Target, an isochorismatase from Burkholderiaceae: MNRVTPIQHSPYTVSVYPIEQEPGLWFATYMIAEYRNGAERIVANVAMRHDTHRSEARARQAARRAGEHAAARLRQQ

Starting design, an 81-residue minibinder: MEEYSEEELKILRIAEEVMEELGVREDEVFIIVAGPTPRRLTVAIIYGGRLFNVSVKRSESEEEWRRRLRRLIRRVKEAMQ

The two are predicted to dock like this:
Amino acid sequence: MNRVTPIQHSPYTVSVYPIEQEPGLWFATYMIAEYRNGAERIVANVAMRHDTHRSEARARQAARRAGEHAAARLRQQ
Amino acid sequence: MEEYSEEELKILRIAEEVMEELGVREDEVFIIVAGPTPRRLTVAIIYGGRLFNVSVKRSESEEEWRRRLRRLIRRVKEAMQ
Repeated sequence: MNRVTPIQHSPYTVSVYPIEQEPGLWFATYMIAEYRNGAERIVANVAMRHDTHRSEARARQAARRAGEHAAARLRQQ
Repeated sequence: MEEYSEEELKILRIAEEVMEELGVREDEVFIIVAGPTPRRLTVAIIYGGRLFNVSVKRSESEEEWRRRLRRLIRRVKEAMQ
């Protein structure tokens, strides 16, 4: 994960982390990293702790969508 | 900077104390506290693209929370090595 990724135009990458609060109750966090000149900087870390789902996959999908939407807004700056 | 409830702030403070005790620096990890259910709290730590978490009962004592957090943070520290 810490490998250098040369990406043009101040690229943002989204990572998601599903968390099982209790059996059958999931939420997720998304993180947005900016890679610039081989360096990684975390620019967002958002816990979607109230957006709960019955499966890991659904929580992951929800966090992926939210994170990609947020990253798209950062790119527009 | 999400607003935390008083109870969430309490467990966060305990987690920070345990991190200091075990030599895990605040700037090395990302810590998340969540309590979407009435009976439990979750403390999660992200390090190196990995997630470590524990769920504790709100009814447990501070000492029980500290014991569970020590186990959690030891796992994080082992991953740092």

The site lies mostly on target strands, where Tyr17, Ile19, Phe27 and Met31 offer a nonpolar surface and Gln21 and Glu22 a polar one. A target loop adds Arg49 and His50.

All structures and binding changes here are computed, and none has been confirmed by measurement. Each variant makes substitutions in the working design, the best binder so far.

## Ala34 to Gly

Binder Ala34, on the first strand, rests against target Phe27 and Arg49. What is expected from Ala34 to Gly?

Predicted binding is comparable, and the working design stays. Gly34 only grazes target Gln21 and Arg49, but new hydrogen bonds from binder Thr37 to Gln21 may offset the lost packing.

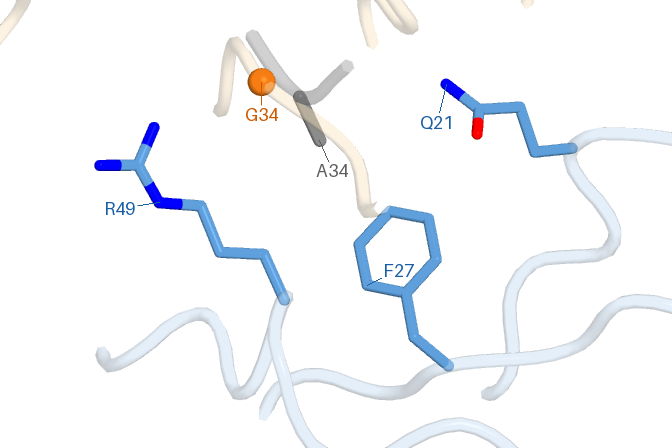
Ala34 to Gly near target Gln21, Phe27 and Arg49, with the old side chain gray, the new orange and target residues blue. Each close-up shows one of several predicted models, with close polar atoms joined by dashes; the discussion ignores those that don't recur across predictions.

## Thr42 to Ile, Ile46 to Val

On the binder's second strand, Thr42 hydrogen-bonds to target Gln21, and Ile46 meets target Tyr17 and Met31. Could these substitutions weaken binding?

Yes, a large loss is predicted, with no reliable pose. Losing the hydroxyl, shortening the nonpolar side chain, or both could be responsible.

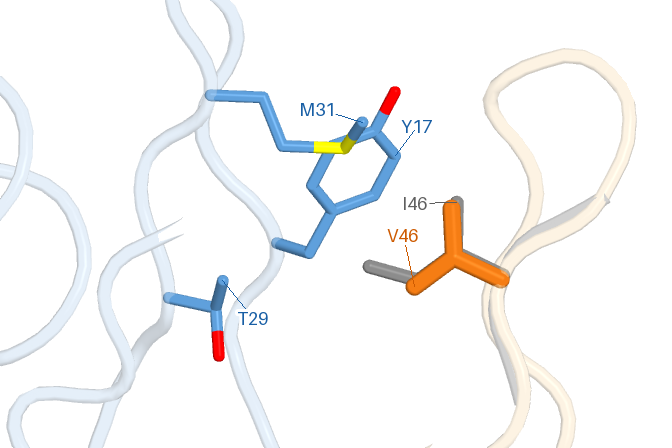
Ile46 to Val, overlaid on the earlier pose, near target Tyr17, Thr29 and Met31.

## Glu2 to Ile, Leu41 to Ala

Binder Glu2, in the opening loop, forms a salt bridge with target Arg49, while strand residue Leu41 brushes target Gln21. Should this pair increase affinity?

No, a decrease is expected, and the binder's placement becomes uncertain. The lost charge pairing is a plausible cause, though Ala41 may contribute.

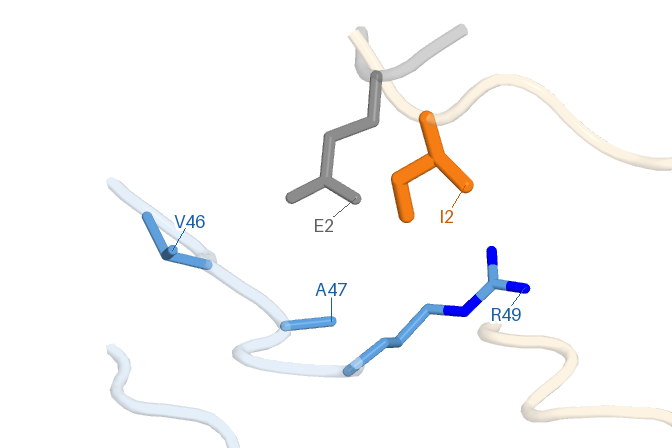
Glu2 to Ile near target Val46, Ala47 and Arg49.

## Tyr4 to Trp, Asn53 to Lys

Binder loop residue Tyr4 lies against target Arg49, and Asn53, on the third strand, skims target Ile19. How should this variant compare?

Binding is predicted to be greatly impaired. No dependable pose shows whether the larger ring or the added positive charge is at fault.

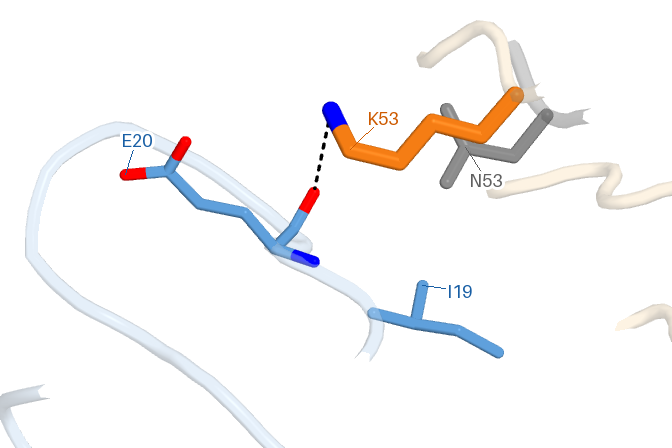
Asn53 to Lys near target Ile19 and Glu20.

## Phe30 to Met, Ala34 to Ile

On the binder's first strand, Phe30 covers target Met31, Ile42 and Asn45, and Ala34 meets target Phe27 and Arg49. Could replacing both weaken the interaction?

Yes, severely in the prediction, which settles on no pose. Methionine may cover less than the flat ring, or branched isoleucine may crowd its neighbors.

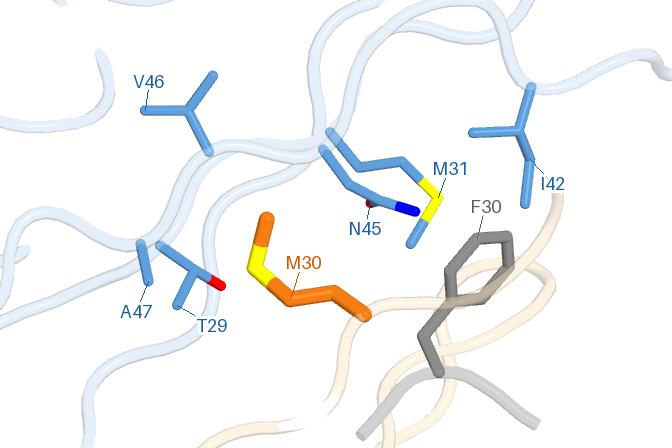
Phe30 to Met near target Met31, Ile42 and Asn45.

## Tyr4 to Phe, Arg40 to Glu

Binder Tyr4 leans on target Arg49, and Arg40, on the second strand, just reaches target Gln21 and Glu22. Is higher affinity expected from this pair?

No, a large decrease is expected, without a trustworthy pose. Glu40 might repel target Glu22, and the tyrosine hydroxyl might also matter.

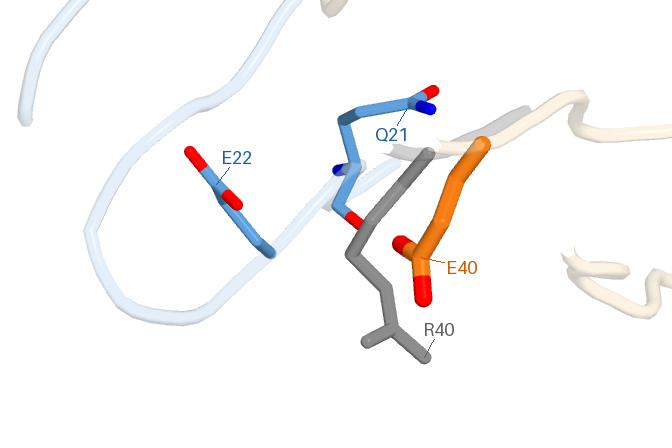
Arg40 to Glu near target Gln21 and Glu22.

## Leu51 to Val

Binder Leu51, on the third strand, sits against target Tyr17 and Ile19. What should Leu51 to Val do?

Computed binding is comparable, and leucine stays. Valine keeps target Tyr17 but loses Ile19, suggesting that this second contact is dispensable here.

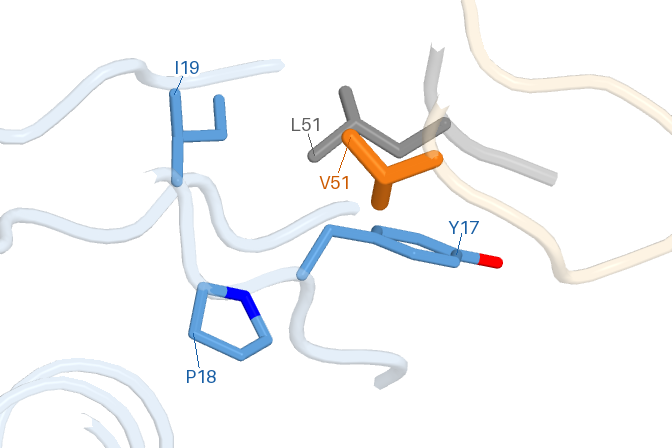
Leu51 to Val near target Tyr17, Pro18 and Ile19.

## Glu8 to Trp, Asn53 to Trp

Glu8, on the binder's first helix, forms a salt bridge with target Arg49, while Asn53 hardly meets target Ile19. Could two tryptophans weaken binding?

Yes, a steep drop is predicted, and the pose is unresolved. The missing charge or the added bulk could explain it.

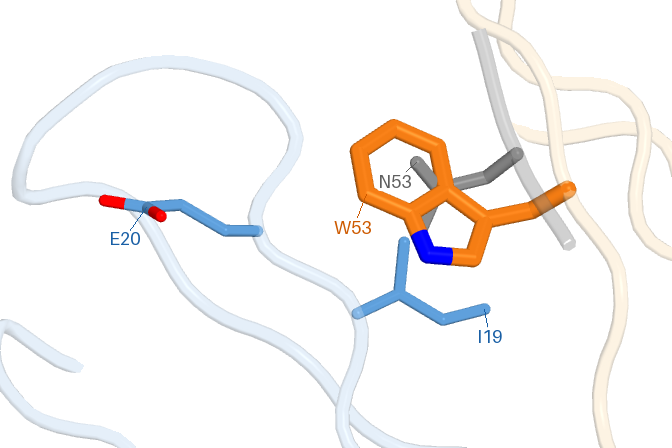
Asn53 to Trp near target Ile19 and Glu20.

## Pro38 to Lys, Arg40 to Tyr

Binder loop residue Pro38 has no lasting target contact, and Arg40 grazes target Gln21 and Glu22. Should these substitutions raise affinity?

Yes, an increase is expected, and both enter the working design. Tyr40 lies against target Glu22 and makes a backbone hydrogen bond to Gln21. Lys38 finds no stable partner, so tyrosine seems the likelier contributor, though this variant cannot separate them.

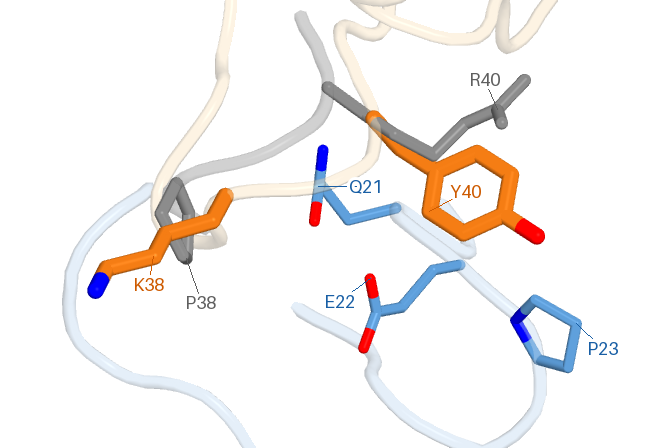
Arg40 to Tyr and Pro38 to Lys, with target Gln21, Glu22 and Pro23.

## Pro36 to Leu

Pro36, in the loop between the binder's first two strands, rests on target Gln21. What is expected from Pro36 to Leu?

Predicted binding improves greatly, and leucine is carried forward. Its backbone hydrogen-bonds to that of target Arg49, and binder Thr37 gains target Phe27, although Ala34 loses its packing and Tyr40 its hydrogen bond. Removing proline frees the backbone and restores an amide hydrogen, which probably helps the loop fit.

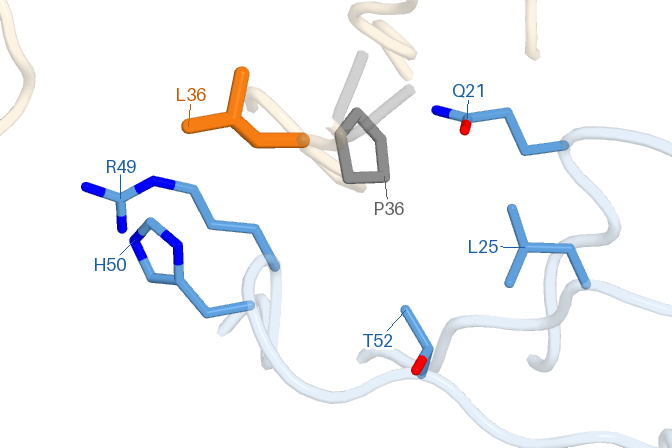
Pro36 to Leu near target Gln21, Arg49 and His50.

## Glu16 to Leu, Thr37 to Ser

Binder helix residue Glu16 has no consistent target contact, while loop residue Thr37 hydrogen-bonds to target Gln21 and touches Phe27. Could this pair weaken the interaction?

That is unlikely: stronger binding is predicted, and both are kept. Ser37 touches and hydrogen-bonds to target Glu22, while binder Ile32 and Ala34 pick up target Phe27. Leu16 still lacks a target partner. The smaller serine may let the strand settle, but neither substitution is tested alone.

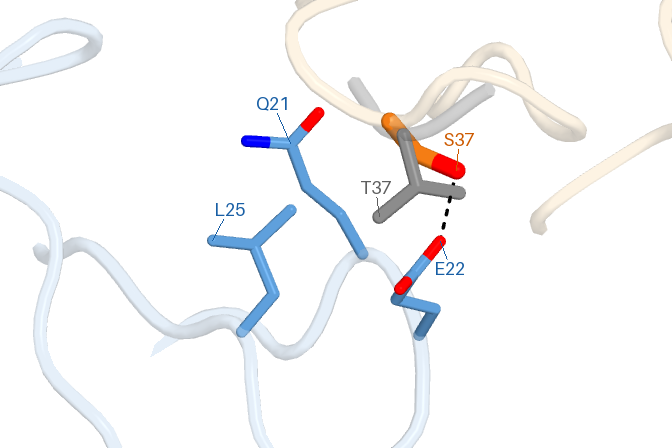
Thr37 to Ser, with the old binder overlaid on the new pose, near target Gln21, Glu22 and Leu25.

## Tyr40 to Arg

Binder Tyr40 lies against target Glu22. Should restoring arginine increase affinity?

No, a decrease is expected. Arg40 makes a backbone hydrogen bond to target Gln21 but gives up Glu22. Other binder residues also gain Gln21 contacts, so the ring's packing appears to be worth more than these additions.

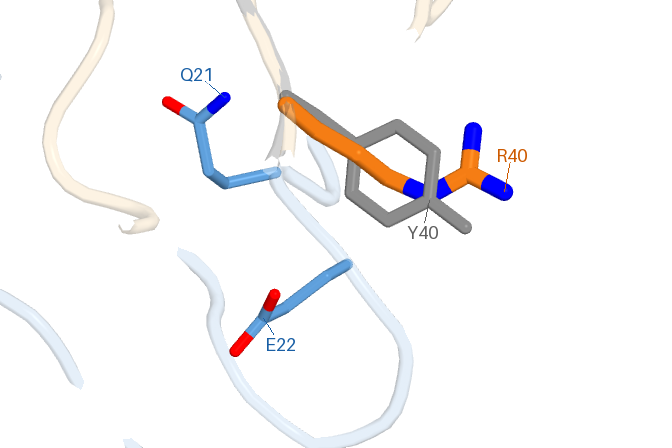
Tyr40 to Arg near target Gln21 and Glu22.

## Leu36 to Pro

Binder Leu36 now touches target His50 and makes a backbone hydrogen bond to target Gln21. How should a return to proline fare?

Modelled binding is greatly impaired. Proline meets target Gln21 and Thr52 but makes no backbone hydrogen bond, supporting the idea that this loop needs an available amide.

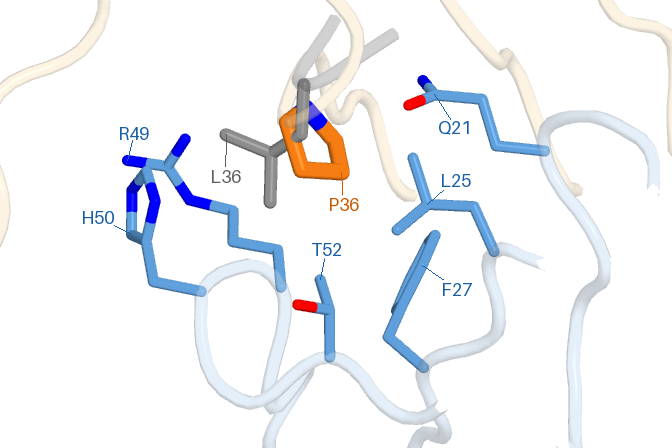
Leu36 to Pro near target Gln21, His50 and Thr52.

## Val33 to Glu, Arg50 to Met

Binder strand residues Val33 and Arg50 only brush target Arg49 and Tyr17, respectively. Could replacing them weaken binding?

Yes, a large loss is predicted. The new residues make the same faint contacts, so the interface does not explain the result.

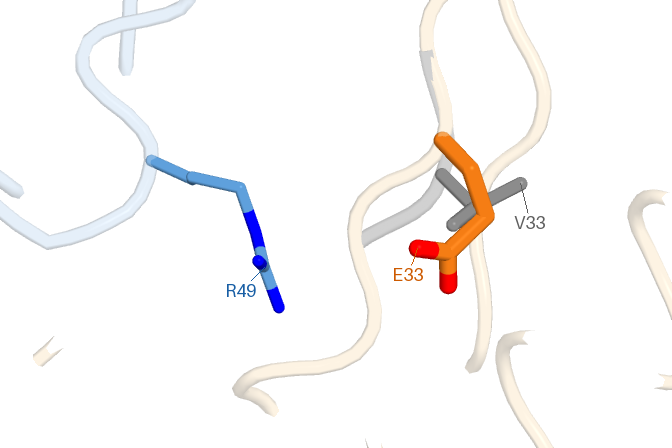
Val33 to Glu near target Arg49.

## Tyr40 to Lys, Gly49 to Leu

Binder Tyr40 rests on target Glu22, and binder loop residue Gly49 skims target Tyr17. Is this pair expected to raise affinity?

No, a sharp decrease is expected. Lys40 only grazes target Gln21, Leu49 scarcely reaches target Ser15 and Tyr17, and binder Leu36 loses target His50. Losing the ring probably hurts again, and leucine may strain a loop suited to glycine.

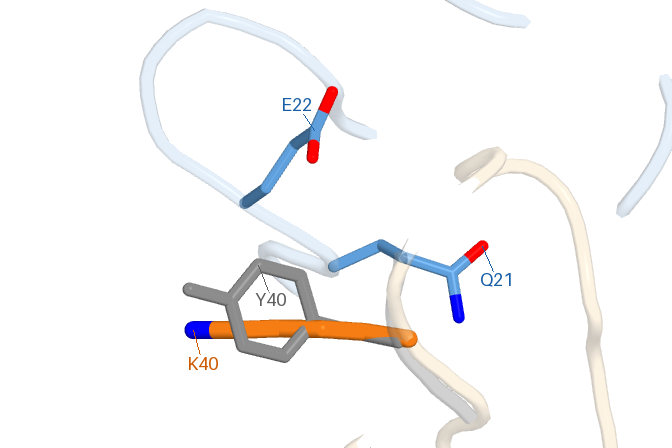
Tyr40 to Lys near target Gln21 and Glu22.

## Val33 to Trp, Ala34 to Gln

Binder Val33 lightly touches target Arg49, and Ala34 fits against target Phe27 and Arg49. What is expected from enlarging both?

Predicted binding is much poorer. Trp33 stays marginal, while Gln34 keeps the packing and adds hydrogen bonds to target Gln21 and the Arg49 backbone. These contacts do not account for the loss, though crowding might.

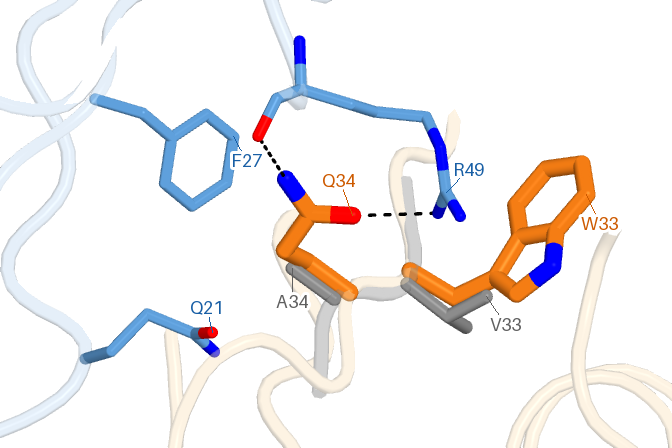
Ala34 to Gln and Val33 to Trp near target Gln21, Phe27 and Arg49.

## Tyr4 to Asp, Ala44 to Asp

Binder Tyr4 meets target Arg49, and Ala44, on the second strand, sits against target Ile19. Could two aspartates weaken the interaction?

Yes, it is predicted to weaken greatly, with no clear pose. Burying a charge against target Ile19 is probably costly, and losing the ring may add to that.

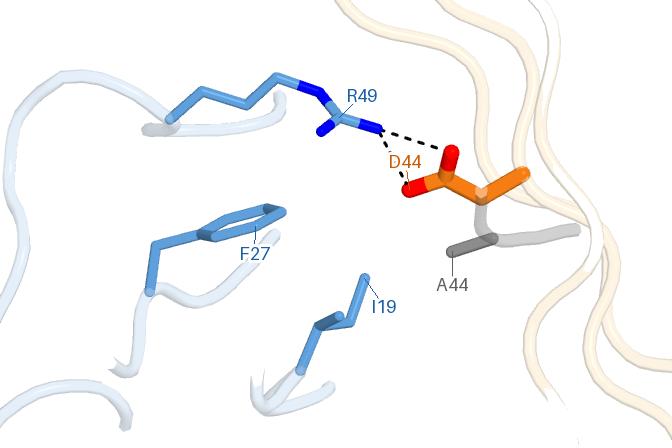
Ala44 to Asp near target Ile19, Phe27 and Arg49.

## Tyr4 to Asp, Ala34 to Ser

Binder Tyr4 and Ala34 both touch target Arg49, and Ala34 also meets target Phe27. Should this variant increase affinity?

No, a large decrease is expected. Asp4 finds no lasting contact despite its complementary charge. Ser34 keeps the packing and hydrogen-bonds to target Gln21, while binder Leu36 loses its own bond there. Either the missing ring or the disturbed loop could be responsible.

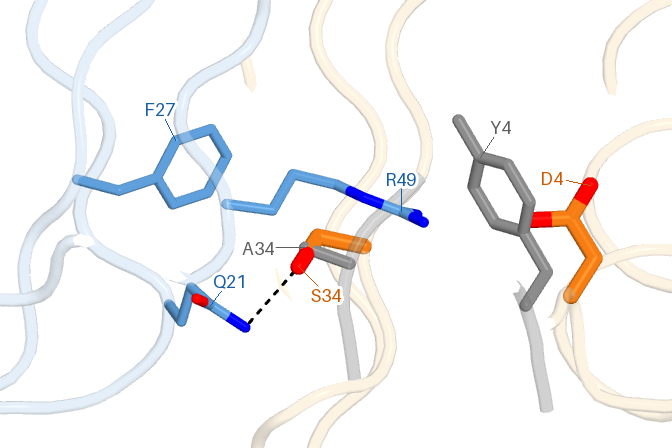
Ala34 to Ser and Tyr4 to Asp, with target Gln21, Phe27 and Arg49.

## The resulting design

The best design carries Glu16 to Leu, Pro36 to Leu, Thr37 to Ser, Pro38 to Lys and Arg40 to Tyr. It is predicted to bind far better than the start, with a confidently modelled interface.

Its sequence: MEEYSEEELKILRIALEVMEELGVREDEVFIIVAGLSKRYLTVAIIYGGRLFNVSVKRSESEEEWRRRLRRLIRRVKEAMQ

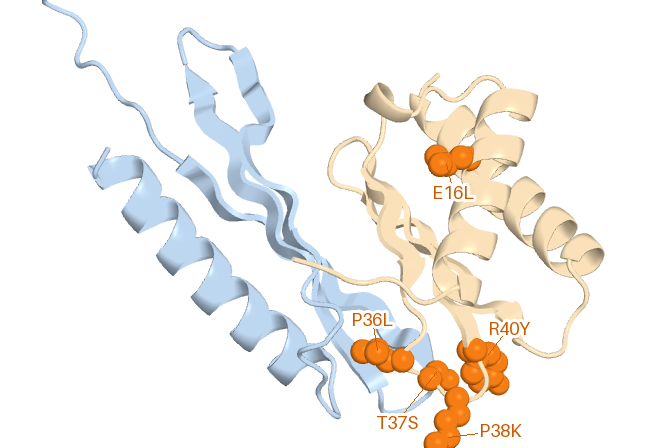
The final complex, with the target pale blue, the binder pale orange and side chains that differ from the start as orange spheres.

## What does this target want from a binder?

The predictions most clearly favor leucine over proline at binder position 36, where the backbone can hydrogen-bond, and tyrosine over arginine at 40, against target Glu22. Small, polar Ser37 also fits, though it arrived in a pair.

They also favor keeping a nonpolar strand face of binder Phe30, Ile32, Ala34, Ala44, Ile46 and Leu51 over target Tyr17, Ile19, Phe27 and Met31, with glycine tolerated at 34 and valine at 51. Around target Arg49, they favor the binder's acidic Glu2 and Glu8 and aromatic Tyr4.

Paired substitutions suggest, less firmly, avoiding bulk at 34, charge at 40 or 44, and the loss of any of those partners of target Arg49. Extra hydrogen bonds to target Gln21 do not by themselves signal better predicted binding.